# An antibody Fv against a helical face of chorismate mutase

The surface covered by this antibody was a helical face of a chorismate mutase domain-containing protein from Methanomicrobiales. Acidic side chains were strung along it, with an arginine and small nonpolar residues among them and a hydrophobic patch nearby.

Target sequence, possibly one domain of the protein: MSITEIREEIARVDMEILELIRKRQSLAGMMAQEKIRAGRPPVDPDQRDQVIARAVDVAVEAGIDPSGIKEIFSRLVLMSEQKQRGCMGDGNLP

Starting Fv: VH: QVQLVQSGAEVKKPGSSVKVSCKASGYTFKYSGMHWVRQAPGQGLEWMGVIDINDGETDYNQRFKGRVTITADESTSTAYMELSSLRSEDTAVYYCARDYMGLNIMDYWGQGTLVTVSS VL: DIVMTQTPLSLSVTPGQPASISCRSSRSLLSKFGDLLLHWYLQKPGQSPQLLIYKASNRFIGVPDRFSGSGSGTDFTLKISRVEAEDVGVYYCSQDLDGLITFGQGTKLEIK

A model of the two together, with the target as the first chain:
Amino acid sequence: MSITEIREEIARVDMEILELIRKRQSLAGMMAQEKIRAGRPPVDPDQRDQVIARAVDVAVEAGIDPSGIKEIFSRLVLMSEQKQRGCMGDGNLP
Amino acid sequence: QVQLVQSGAEVKKPGSSVKVSCKASGYTFKYSGMHWVRQAPGQGLEWMGVIDINDGETDYNQRFKGRVTITADESTSTAYMELSSLRSEDTAVYYCARDYMGLNIMDYWGQGTLVTVSS
Amino acid sequence: DIVMTQTPLSLSVTPGQPASISCRSSRSLLSKFGDLLLHWYLQKPGQSPQLLIYKASNRFIGVPDRFSGSGSGTDFTLKISRVEAEDVGVYYCSQDLDGLITFGQGTKLEIK
């Protein structure tokens, strides 16, 4: 495969990643609605730790750099927490 | 590497109990659930139940509810399945299997433990 | 209970030829989030089961590209584009729609 063909395939993969992130953020909005009904805060530290640890474990098993995956999932969790804060009120509130 | 190592084969009498262990290594034990599945000789797979190790919550196949108890010990990274009131039809290979990402998908399986219930 | 029915129950394939295994559920396996909650396992002779495909079409890590899954609601297919000797064993589909996991009865694949 040429460099051009490989770059095109990476671009298609990048589009899939962005769509999954959009879906993940939509689910965070749905979660915020449930947390409002239940009177729960937007941040759940134990759930955050579980999400990140699972992703890192899978990265190791797949031969992907686990520190890179930890950074990516930490950012995704931060984005979903920020989405939930916005849905549940002022973004400065827990 | 992910490894699930189960306790050895057992021969039991009807009416007794068996407790099979499953020692996990190579991942964060606390954050992945553990399933138990059995396979009678020449038969297919039958799901028995699962434990969420982080909170200790269990779900059991209703066929086994009342006879199956699934537990875990975080300090030893070991899950356990106990089946009581054994019958000859409980003769099977019993597997532990790790829950993939909390999705009720079994990605890594133990080697299996043969439990024989004498008639 | 959700009943999983596999066809065929036994399959003999010449090496290098394709194989196709069907799994039908008694209820739709489409979740409210749009996921198809159907998974495929292979049990090679004398071994524990191993995960091949999850959520109908996602290959688990290390599973060769010759394996693919597809399907909708109640009808699902596992395909092997070119069967190899290492592919022999019993293939099981499973579902987890209501948290209660059930398996199909298995499809034995042999090389002829």

Numbering is sequential along each chain and follows no antibody scheme. All structures were predicted by computer, and all outcomes were calculated at their interfaces rather than measured. Each mutant was made from the best design so far, the incumbent, and compared with it.

## The heavy-chain loops along the acidic helix

Heavy T28N changed a CDR-H1 threonine that held target D57 through backbone and side-chain hydrogen bonding. The calculation strongly disfavored it. The mutant could not be placed reliably on the target, so the cause was unclear, particularly as asparagine can also donate a hydrogen bond.

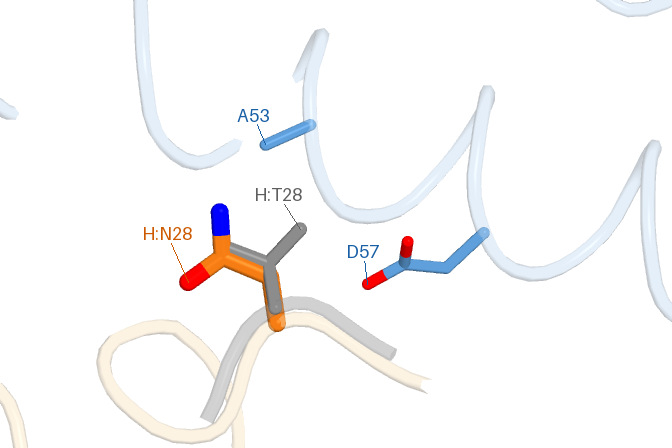
Heavy T28N beside target A53 and D57, with the old side chain gray, the new one orange and target residues blue. In every panel, a dashed line is a polar contact in that particular model; the text goes by what most predictions agree on, which may be fewer bonds.

Heavy Y31F + light I61T altered both chains. The tyrosine lay against target D49, Q50 and A53 and made a backbone hydrogen bond to target R54, while the CDR-L2 isoleucine rested on target A62. The modelled interface deteriorated sharply, leaving no dependable pose. Either the lost hydroxyl or the smaller, more polar light-chain residue could have been responsible.

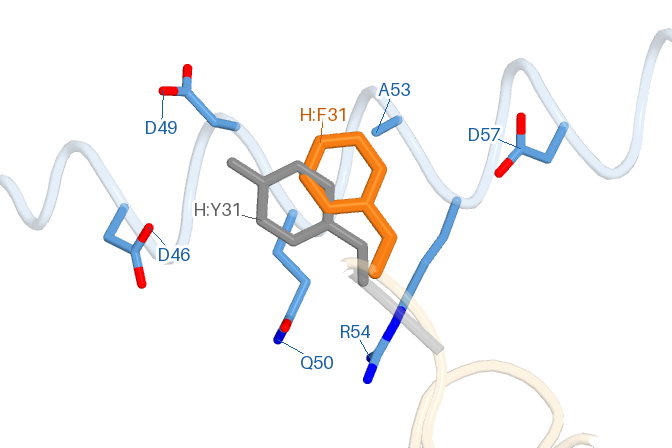
Heavy Y31F, laid onto the earlier design's pose, with target D46, D49, Q50, A53, R54 and D57.

In heavy Y27F + Y108G, the first tyrosine had leaned on target D57 and the second, in CDR-H3, had grazed target E61. The pair was expected to hurt badly, and its placement was uncertain. Glycine may have loosened the base of CDR-H3, but neither mutation was tested alone.

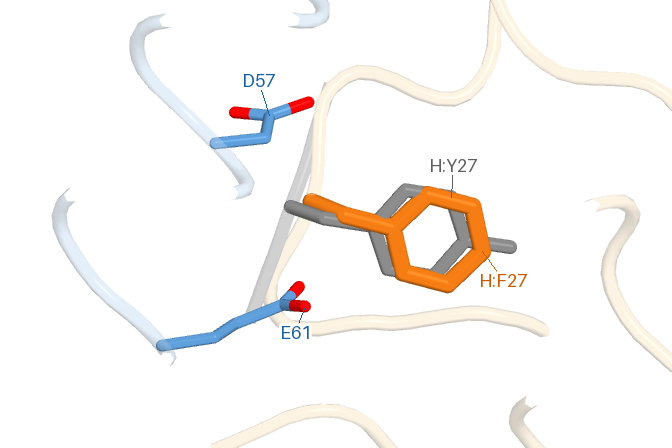
Heavy Y27F near target D57 and E61.

Heavy T28Y + G102M put large side chains in place of the threonine bonded to target D57 and a CDR-H3 glycine that brushed target R54. This mutant was heavily disfavored. No trustworthy pose emerged, so crowding at either site was only a plausible guess.

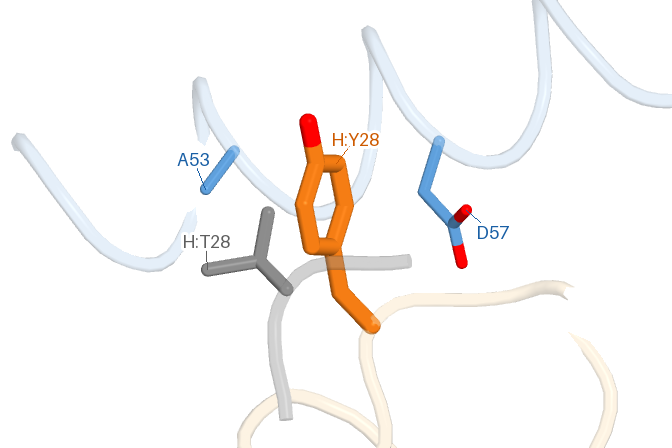
Heavy T28Y with target A53 and D57.

Heavy N54D turned a CDR-H2 amide, hydrogen-bonded to target D46, into a carboxylate of nearly the same shape. It was expected to hurt, though less severely than the preceding mutants. The geometry was unsettled, but aspartate lacks the amide's hydrogen-bond donor and would probably repel target D46.

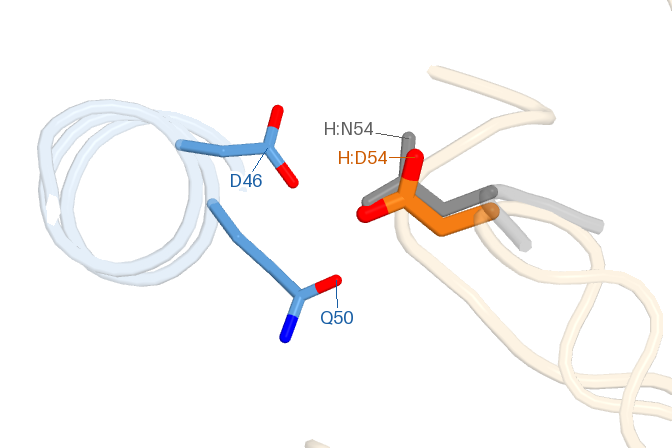
Heavy N54D beside target D46 and Q50.

## The light-chain loops

Light F33L + I61K replaced the CDR-L1 ring that covered target L27 and M30, along with the isoleucine on target A62. The modelled interface deteriorated greatly, and the Fv had no convincing placement. Both original contacts were nonpolar, so a smaller residue at one or a charge at the other might have spoiled the fit.

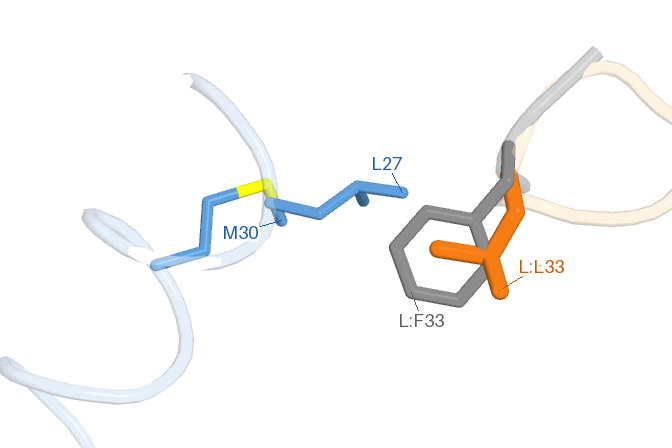
Light F33L, superimposed on the earlier design's pose, with target L27 and M30.

Light D35N + I61M neutralized a CDR-L1 aspartate that had no persistent target contact and exchanged the isoleucine on target A62 for methionine. The calculation favored the pair, which became the incumbent. Light M61 reached target E61 as well as A62, while light N35 still made no lasting contact. Longer reach could have helped, as could less negative charge facing an acidic surface.

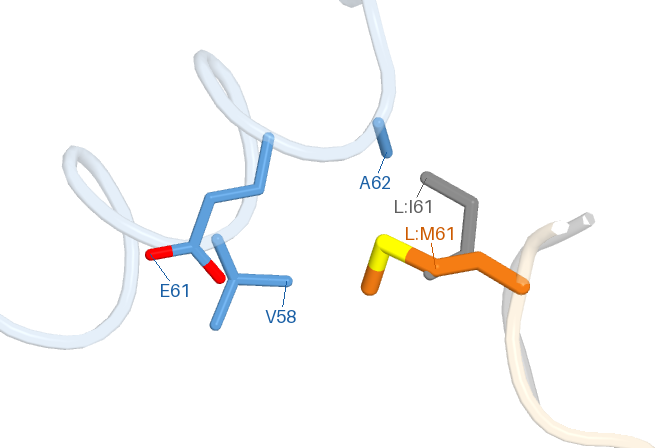
Light I61M with target V58, E61 and A62.

## Around target D46

Heavy Y31E substituted an acid for the tyrosine spanning target D49, Q50, A53 and R54, which in this incumbent also hydrogen-bonded to target D46. It was expected to hurt a great deal. No reliable contacts could be read, but glutamate probably sacrificed the ring's packing while bringing negative charge close to the target's aspartates.

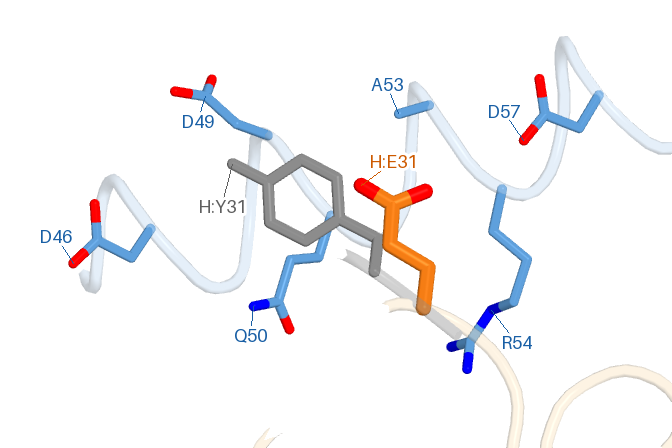
Heavy Y31E among target D46, D49, Q50, A53, R54 and D57.

Heavy N54Y + G102Y introduced rings at the asparagine bonded to target D46 and the glycine skimming target R54. The calculation strongly disfavored them and gave no secure pose. Bulk at heavy position 102 had again accompanied a large loss, although removing the amide could also have explained it.

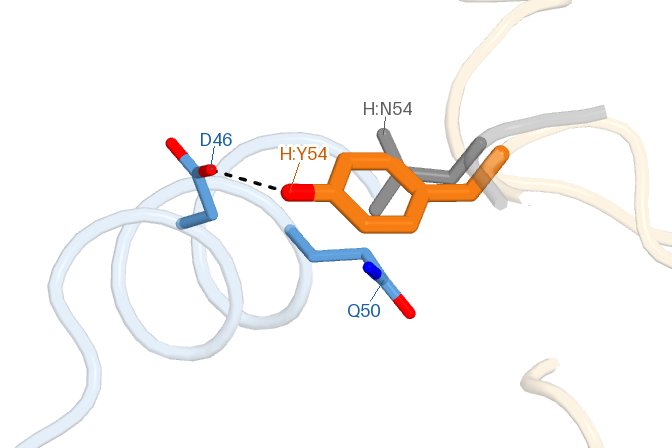
Heavy N54Y near target D46 and Q50.

## CDR-L2 at target A62

Light M61I restored isoleucine where methionine touched target E61 and A62. The modelled interface was about as good as before, and the incumbent kept methionine. Isoleucine contacted only target A62, so the extra reach apparently mattered little. Since this mutant differed from the start only by light D35N, that mutation probably supplied the earlier gain, though no direct contact explained it.

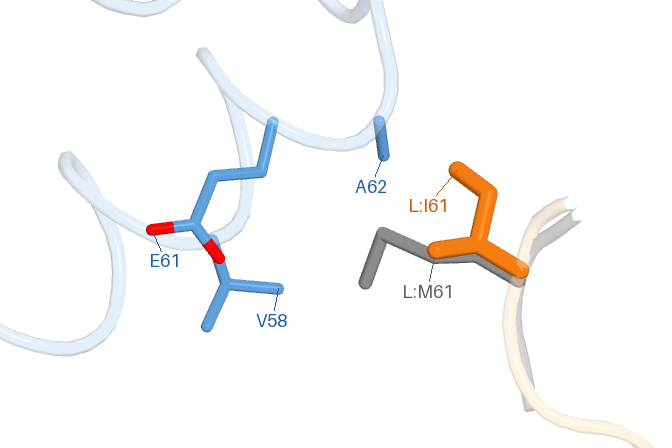
Light M61I beside target V58, E61 and A62.

## CDR-H1 and CDR-L1

Heavy T28I + Y31H changed both the threonine bonded to target D57 and the tyrosine lying between target D46 and R54. The modelled interface deteriorated severely, with no credible placement. Isoleucine has no side-chain hydrogen-bonding group, and histidine is shorter than tyrosine, so either might have contributed.

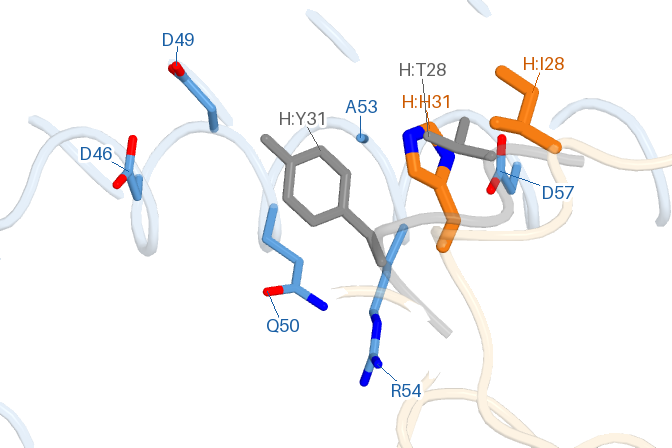
Heavy T28I + Y31H with target D46, D49, Q50, A53, R54 and D57.

Heavy K30N removed a CDR-H1 lysine that made only glancing contact with target D46. It was strongly disfavored, and the pose became uncertain. So slight a contact did not explain the loss, but the positive charge may have complemented the acidic surface from a distance.

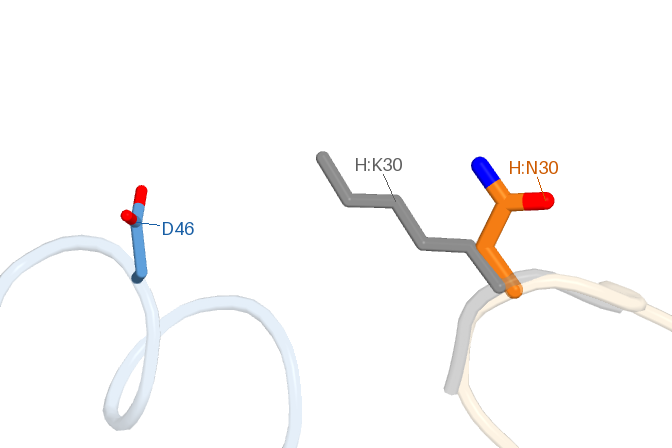
Heavy K30N near target D46.

Light F33L, now alone, put leucine in place of the ring over target L27 and M30. It was expected to hurt greatly, even without an accompanying lysine at light position 61. No firm pose was available, but hydrophobicity alone seemed insufficient: the patch probably suited the broader, flatter phenylalanine.

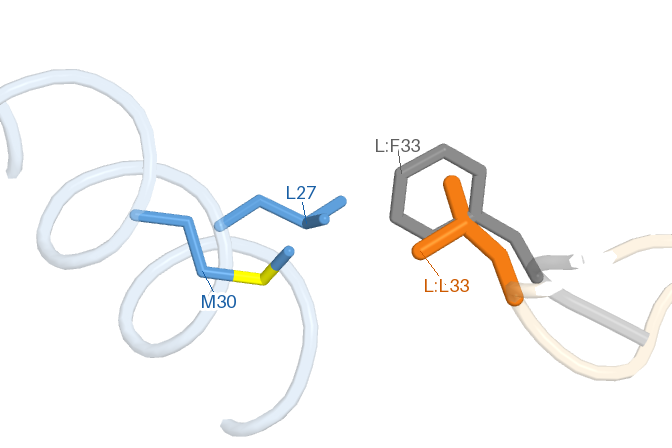
Light F33L with target L27 and M30.

## Target D57, E61 and the base of CDR-H3

Heavy T28N + Y108K combined asparagine at the target D57 contact with lysine in place of the tyrosine grazing target E61. The modelled interface improved, and both mutations were carried forward. Heavy N28 preserved the hydrogen bonding and added packing against target A53 and D57. Heavy K108 had no stable target contact, and light M61 lost its contact with target E61.

Lysine might have helped through its charge. However, heavy T28N alone had been strongly disfavored in the starting Fv, and the light chain had changed since then. The effect of asparagine seemed to depend on context, and neither mutation could take sole credit.

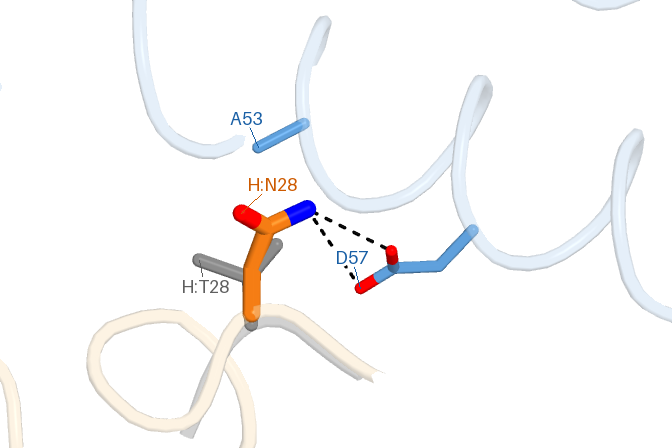
Heavy T28N alongside target A53 and D57.

Heavy D107S replaced a CDR-H3 aspartate that sat close to the like charge of target E61. The mutant was favored by the calculation and became the incumbent. Serine made no consistent target contact, while light M61 regained its packing against target E61. Relief of repulsion was the likely reason, a benefit that requires no bond from the new side chain.

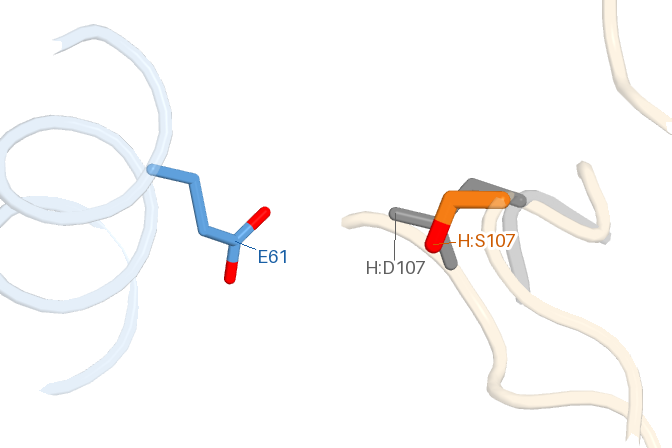
Heavy D107S near target E61.

Heavy Y27W + N28H enlarged a tyrosine that now only skirted target D57 and E61, together with the asparagine engaging target A53 and D57. The calculation was essentially indifferent, and the incumbent stayed. Tryptophan settled against target D57, and histidine reproduced the asparagine's packing and hydrogen bonding. This stretch apparently tolerated larger residues when those interactions survived.

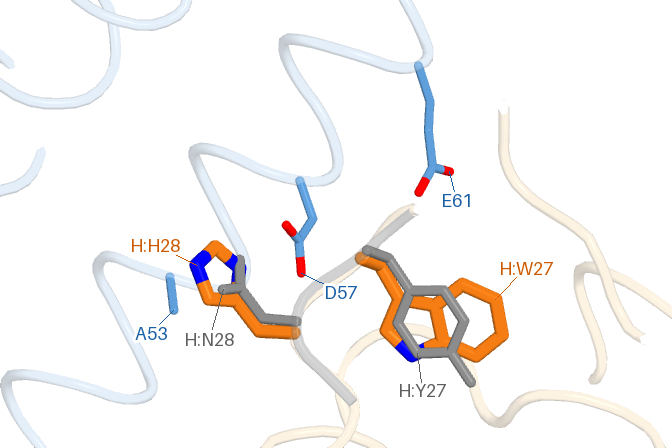
Heavy Y27W + N28H with target A53, D57 and E61.

Heavy R98Y exchanged the CDR-H3 arginine that formed a salt bridge with target E61 for a neutral ring. The modelled interface deteriorated. Tyrosine found no regular partner on the target, so the missing charge pair was the simplest explanation.

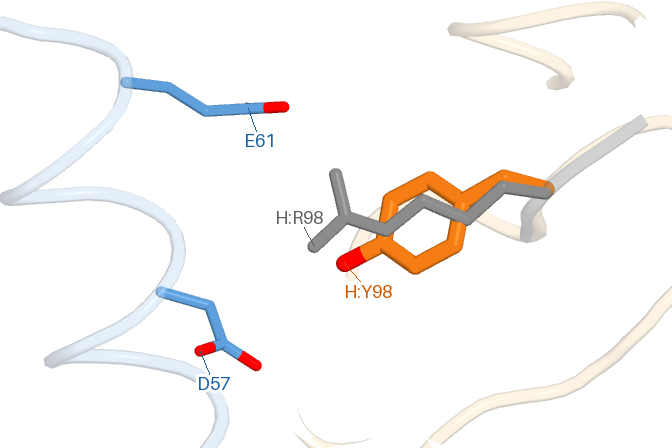
Heavy R98Y beside target D57 and E61.

## Packing around target V58

Heavy M101A + light M61I changed two methionines. The heavy one lay across target R54 and V58, with a backbone hydrogen bond to the former, and the light one touched target E61 and A62. The pair was expected to hurt and was not kept. Alanine lost the hydrogen bond and scarcely reached its neighbors, whereas isoleucine retained the light-chain contacts. Because light M61I alone had been neutral in an earlier incumbent, the heavy-chain truncation was the likelier cause.

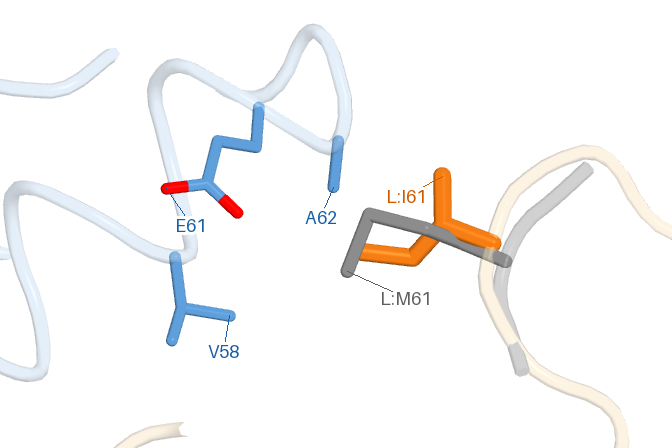
Light M61I against target V58, E61 and A62.

## The whole interface

The best design carried heavy T28N + D107S + Y108K and light D35N + I61M. The calculation favored it over the start by a wide margin, although confidence in its predicted interface was only moderate.

Final Fv: VH: QVQLVQSGAEVKKPGSSVKVSCKASGYNFKYSGMHWVRQAPGQGLEWMGVIDINDGETDYNQRFKGRVTITADESTSTAYMELSSLRSEDTAVYYCARDYMGLNIMSKWGQGTLVTVSS VL: DIVMTQTPLSLSVTPGQPASISCRSSRSLLSKFGNLLLHWYLQKPGQSPQLLIYKASNRFMGVPDRFSGSGSGTDFTLKISRVEAEDVGVYYCSQDLDGLITFGQGTKLEIK

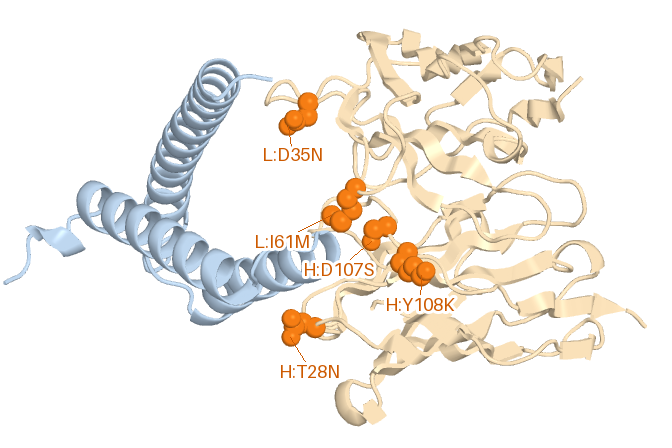
The whole final complex, with the target pale blue, the binder pale orange and side chains that differ from the start as orange spheres.

Along the acidic helix, the predictions favored hydrogen-bond donors and positive charge: heavy N54 at target D46, heavy K30 nearby, and heavy R98 paired with target E61. Heavy position 28 suited a hydrogen-bonding partner for target D57, whether threonine or, in certain combinations, asparagine or histidine. For packing, they favored tyrosine at heavy 31 over target D49, Q50 and A53, phenylalanine at light 33 over target L27 and M30, and probably a long nonpolar residue at heavy 101 over target R54 and V58. Light 61 accepted methionine or isoleucine. Heavy V2 and Y100 touched target E61 and V58, respectively, but were never varied.

The predictions argued against acids at heavy 31, 54 and 107, and probably at light 35, and against trading the light F33 ring for leucine. Bulk at heavy 102 and glycine at heavy 108 were suspect, though seen only in double mutants. Overall, they favored a binder that kept its aromatic and methionine packing while shedding negative charge, even at positions with no direct hold on the target.